The target is an archaeal Holliday junction resolvase.

Target sequence: MEIAANGTVYERELKLILAGNDDKLGKIGWIREDIKKRIKSKPFLVVRAAGSHGFDIIIIRQDLSIPIEIKSSKERTLNFSSSSHRSQDQAEEYVEMISKTGVMPLYAYRLKSVNGDPWRVFTFDSEYEGKYRMFAKIIPKLEVTRSGAYMMKWEKGLQLTSLLEYLF

Starting minibinder sequence: QEEEEEEEESEEELLRFLRLILSEAEVAEEISESEEELEEGLEKLAEILKEVAEENPSFAEIIKKHGKGKSIHQRLYELYLRQ

The structures and effects described here all come from computer predictions, and binding was never measured.

## Positions 16 and 21

What happens when R16E and I21F enter the binder's first helix together? The candidate is predicted to bind far worse, and has no reliable placement on the target. Arg16 sits near the target's Arg38, so reversing its charge might seem helpful, while Ile21 rests against the target's Ile138, where a ring may be too bulky. Either replacement could be responsible, and neither is kept.

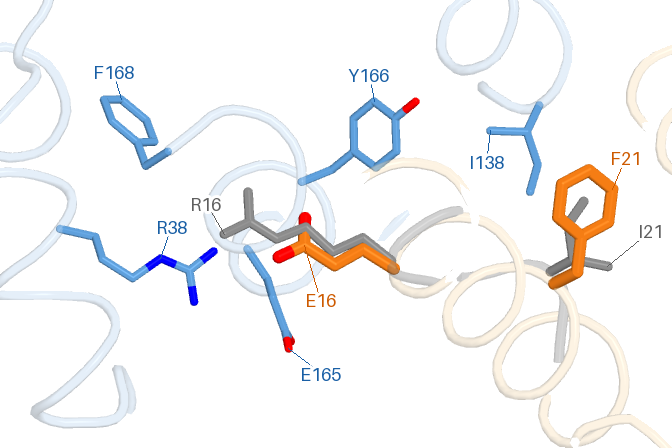
R16E and I21F laid onto the earlier pose near the target's Arg38 and Ile138, with old side chains gray, new ones orange and target residues blue. Dashes in these pictures mark polar contacts in a single prediction; a bond that most other predictions lack is treated as absent in the text.

## Position 45

Does L45I, in the second helix, make a difference? It is predicted to bind worse than the starting design. Leu45 only grazes the target's Ile138, yet with isoleucine the complex becomes uncertain. So light a contact explains little, though branching close to the backbone may disturb the binder's own helix.

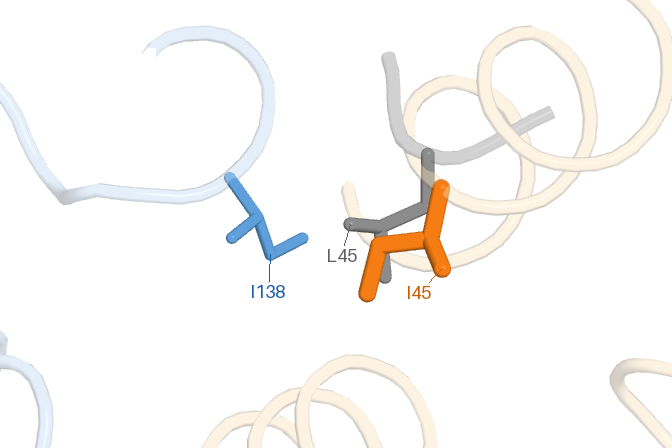
L45I beside the target's Ile138.

## Position 14

How does L14A fare in the first helix? Predicted binding is better, and this candidate becomes the current lead. Leu14 lies against the target's Met134, whereas alanine makes no lasting contact. The binder's Glu51 now reaches Met134, while its Glu24 leaves the target's Ile138. Trimming the side chain may let the helices settle more comfortably around the methionine.

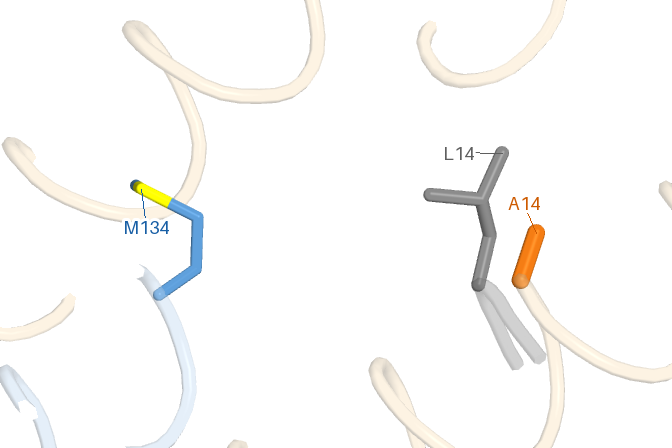
L14A near the target's Met134.

## Position 37

What does E37Y do in the second helix? The candidate is expected to bind far worse than the current lead. Glu37 forms a salt bridge, a pairing of opposite charges, with the target's Lys156. Neutral tyrosine cannot supply that pairing, which may be why no dependable pose emerges.

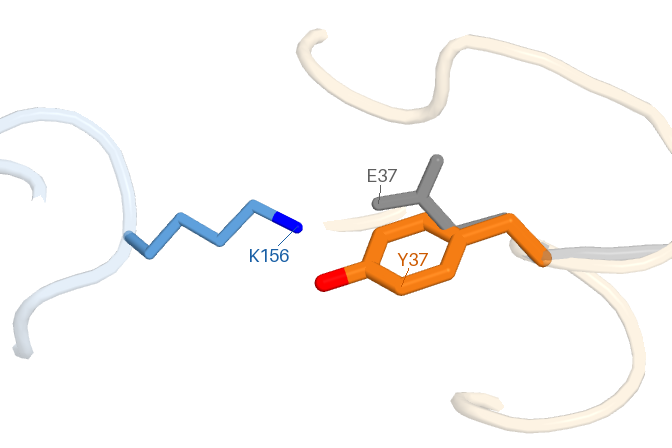
E37Y laid onto the earlier pose, beside the target's Lys156.

## Positions 19 and 52

What about R19K in the first helix with V52I in the second? Together they are predicted to bind far worse. Lys19 brushes the target's Glu165 as arginine does, and Ile52 meets the target's Met134 as valine does. The binder's Glu13 even gains a salt bridge to the target's Lys131, so the contacts don't account for the drop.

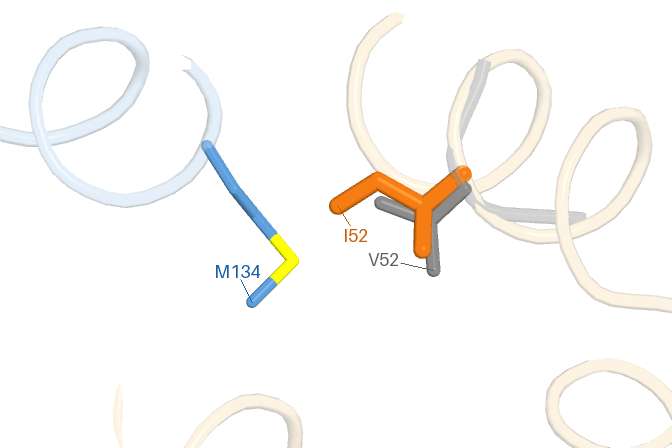
V52I against the target's Met134.

## Position 31

How does the first helix respond to I31N? Modelled binding is far worse. Ile31 leans on the target's Lys156, whose long hydrocarbon stem offers a greasy surface despite its charged tip. Shorter, polar asparagine is probably a poor partner for that stem, and the binder no longer finds a convincing position.

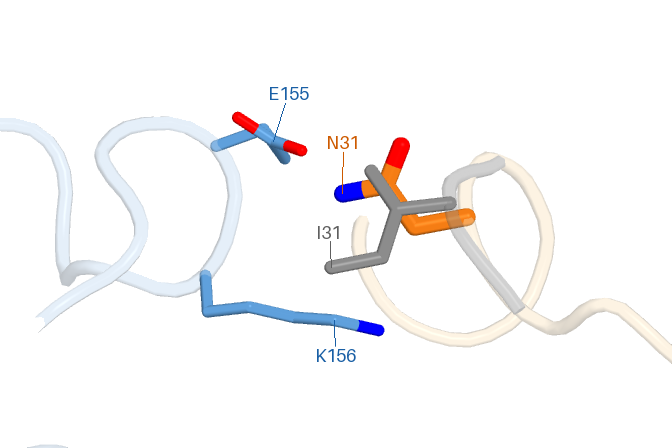
I31N near the target's Glu155 and Lys156.

## Position 51

What follows from E51D, which shortens an acid in the second helix? The candidate is predicted to bind worse. Glu51 pairs with the target's Arg133 and Lys137 and lies against its Met134. Aspartate keeps the lysine and methionine contacts but loses the arginine, although the binder's Leu20 picks up the target's Ser162. The shorter reach may be the problem, along with aspartate's weaker liking for helices.

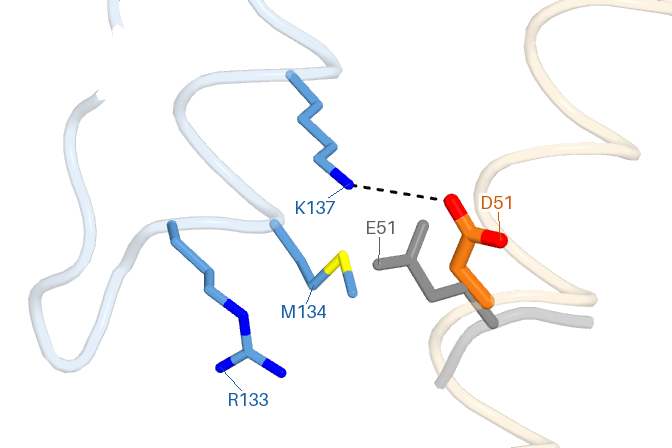
E51D among the target's Arg133, Met134 and Lys137.

## Position 69

Does G69K, in a binder loop, change anything? Predicted binding stays about the same. Neither glycine nor lysine holds a contact with the target, so the added charge has no evident partner there. The current lead keeps its glycine.

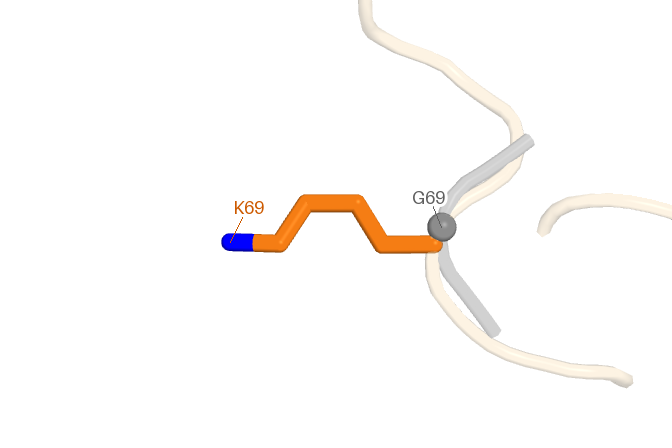
G69K, with no target residue close enough to be drawn.

## Position 52

What does V52I do on its own in the second helix? It is predicted to bind far worse, so it can produce such a drop without R19K. Like valine, isoleucine touches the target's Met134, and the binder's Leu20 gains a contact with the target's Ser162. Neither observation explains the loss, but there may be little room for even one extra carbon beside the methionine.

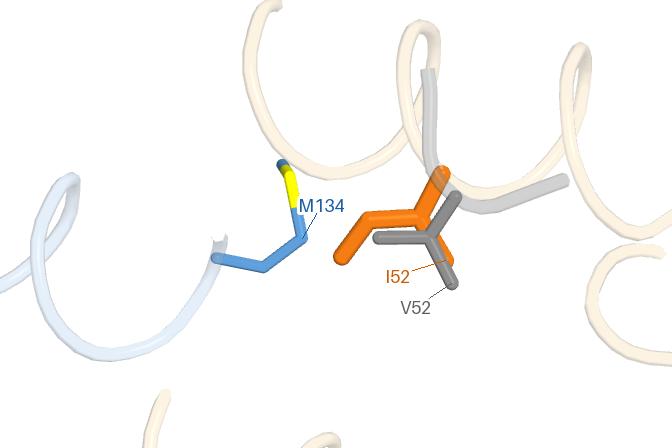
V52I beside the target's Met134.

## Position 51 with methionine

How does E51M compare with the current lead? The computed binding is essentially unchanged, and glutamate stays. Methionine gives up the salt bridges to the target's Arg133 and Lys137, but lies along Met134 and Lys137. Since aspartate keeps the charge and does worse, a long, flexible side chain seems to matter more here than a negative one.

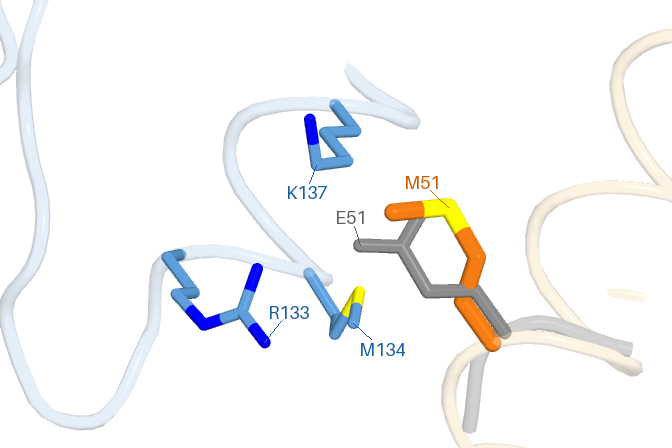
E51M with the target's Arg133, Met134 and Lys137.

## Position 24

What comes of E24Q, which removes a charge from the first helix? The prediction is for far worse binding. Glu24 rests on the target's Leu158, and glutamine keeps that contact, adding the target's Ile138 and a hydrogen bond to its Ser162. Elsewhere, the binder's Leu20 trades the target's Phe135 for Ser162, while binder residues Ile31 and Glu37 both let go of the target's Lys156. The local gains seem to come with a shift that costs more than they provide.

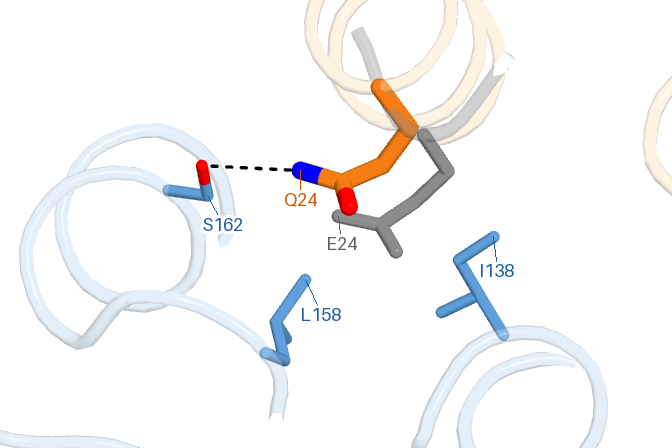
E24Q near the target's Ile138, Leu158 and Ser162.

## Positions 17 and 24

What if the first helix takes both F17Y and E24F? This candidate is predicted to bind far worse, with no trustworthy pose. Phe17 nestles among the target's Met134, Ile138 and Tyr166, a largely nonpolar patch that may not suit an added hydroxyl. E24F puts a bulky, uncharged ring where glutamate meets the target's Leu158. Their effects cannot be separated here.

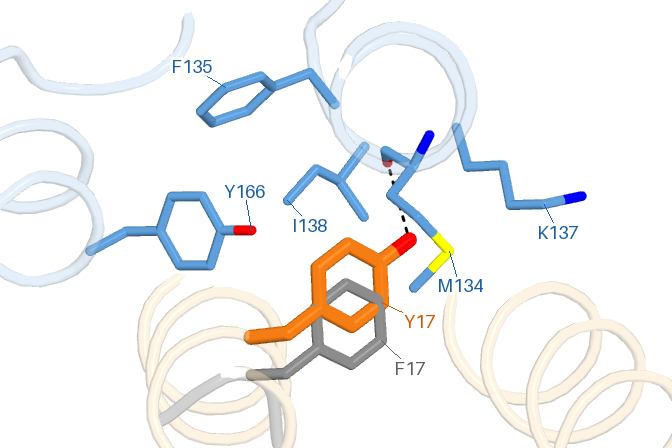
F17Y among the target's Met134, Phe135, Ile138 and Tyr166.

## Position 17

And F17L, at the same spot in the first helix? It is predicted to bind better, and takes over as the current lead, with L14A retained. Leucine keeps the contacts with the target's Met134 and Tyr166 and exchanges Ile138 for Phe135. The binder's Glu13 gains a hydrogen bond to Tyr166, and its Leu20 reaches the target's Ser162. A smaller, still greasy side chain may fit this patch more snugly than a rigid ring.

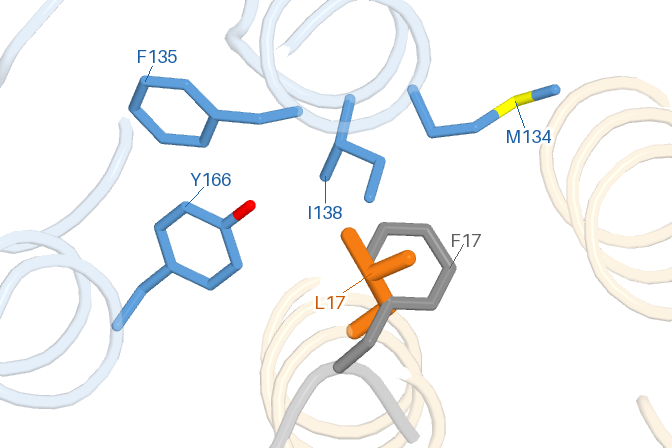
F17L with the target's Met134, Phe135, Ile138 and Tyr166.

## Positions 23 and 52

How do S23N in the first helix and V52T in the second work together? The pair is expected to bind better, and both replacements join the current lead. Asn23 drops serine's hydrogen bond to the target's Ser162, and Thr52, about valine's size but more polar, only skims the target's Met134.

The binder's Glu13 swaps its hydrogen bond with the target's Tyr166 for a salt bridge with Lys131. Its Arg16 loses a hydrogen bond to the Tyr166 backbone, and its Ile31 leaves the target's Glu155. These mostly lost contacts don't readily explain the gain, and neither replacement can be credited alone.

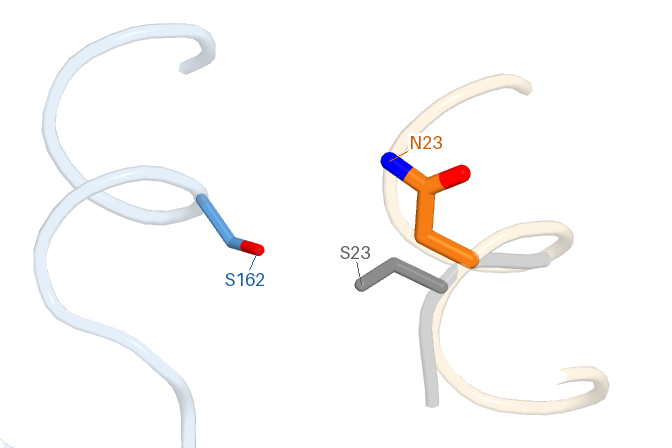
S23N near the target's Ser162.

## Positions 51 and 52

What is the effect of E51F and T52F, side by side in the second helix? Binding is predicted to be far worse. Phe51 lies on the target's Met134 and Lys137 without glutamate's salt bridges, and Phe52 presses on the target's Met134 and Ile138.

The binder's Glu13 moves from the target's Lys131 back to Tyr166, and its Ile31 regains the target's Glu155. Its Arg16 moves away from the target's Arg38 and loses a hydrogen bond to the Phe168 backbone. Crowding would fit the earlier V52I result, though either ring could be at fault.

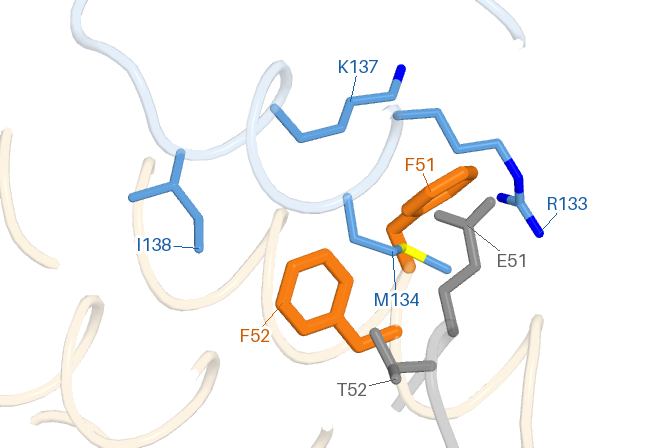
E51F and T52F facing the target's Arg133, Met134, Lys137 and Ile138.

## Position 33

Does E33D matter in the loop after the first helix? Modelled binding hardly moves, so the current lead stands. Neither acid makes a sustained contact with the target, and shortening the side chain appears to disturb little.

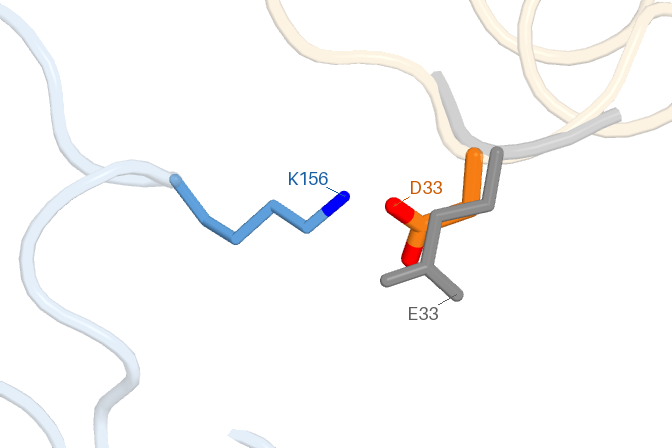
E33D and the target's Lys156.

## Position 24 with methionine

Where does E24M leave the design? It is predicted to bind worse. Methionine keeps the first helix's contact with the target's Leu158 and adds Pro140, and the binder's Leu20 also reaches Leu158. The extra packing doesn't explain a loss. Every replacement tried at position 24 removes the negative charge, which hints that it matters even without a visible salt bridge.

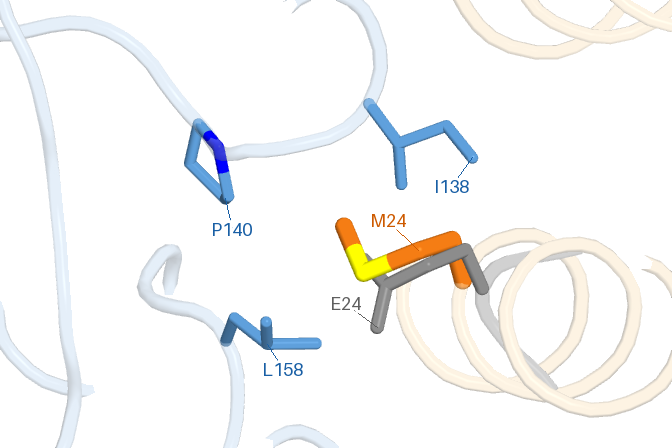
E24M near the target's Ile138, Pro140 and Leu158.

## What the target asks of a binder

The best design overall carries L14A, F17L, S23N and V52T. It is predicted to bind far better than the starting design, with a confidently modelled interface.

Final sequence: QEEEEEEEESEEEALRLLRLILNEAEVAEEISESEEELEEGLEKLAEILKETAEENPSFAEIIKKHGKGKSIHQRLYELYLRQ

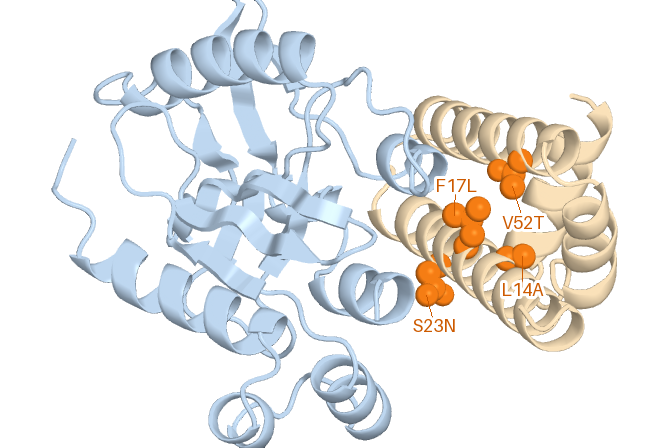
The final complex, with the target pale blue, the binder pale orange and side chains that differ from the start shown as orange spheres.

The predictions favor a nonpolar core of moderate bulk. The binder's Leu17, Leu20, Ile21 and Ile48 cover the target's Met134, Phe135, Ile138 and Tyr166. Around Met134, modest size seems preferable: alanine at binder position 14, leucine at 17, and valine or threonine at 52, with threonine tested only alongside Asn23.

Charged residues surround that core. The binder's Glu13 pairs with the target's Lys131, its Arg19 with Glu165, its Glu55 with Arg133, and its Glu51 with Arg133 and Lys137, though a similarly long methionine serves about as well at 51. Its Arg16 lies on the target's Tyr166 and bonds to the Phe168 backbone. The target's Lys156 appears to want both a greasy neighbor, Ile31, and an acidic partner, Glu37.

The predictions also favor keeping the binder's Glu24 and Leu45, while the loop replacements at 33 and 69 make little difference. They argue against enlarging position 52, shortening 51 to aspartate, or giving up either partner of Lys156. All the candidates that introduce an aromatic ring are predicted to bind far worse, although most carry another replacement too.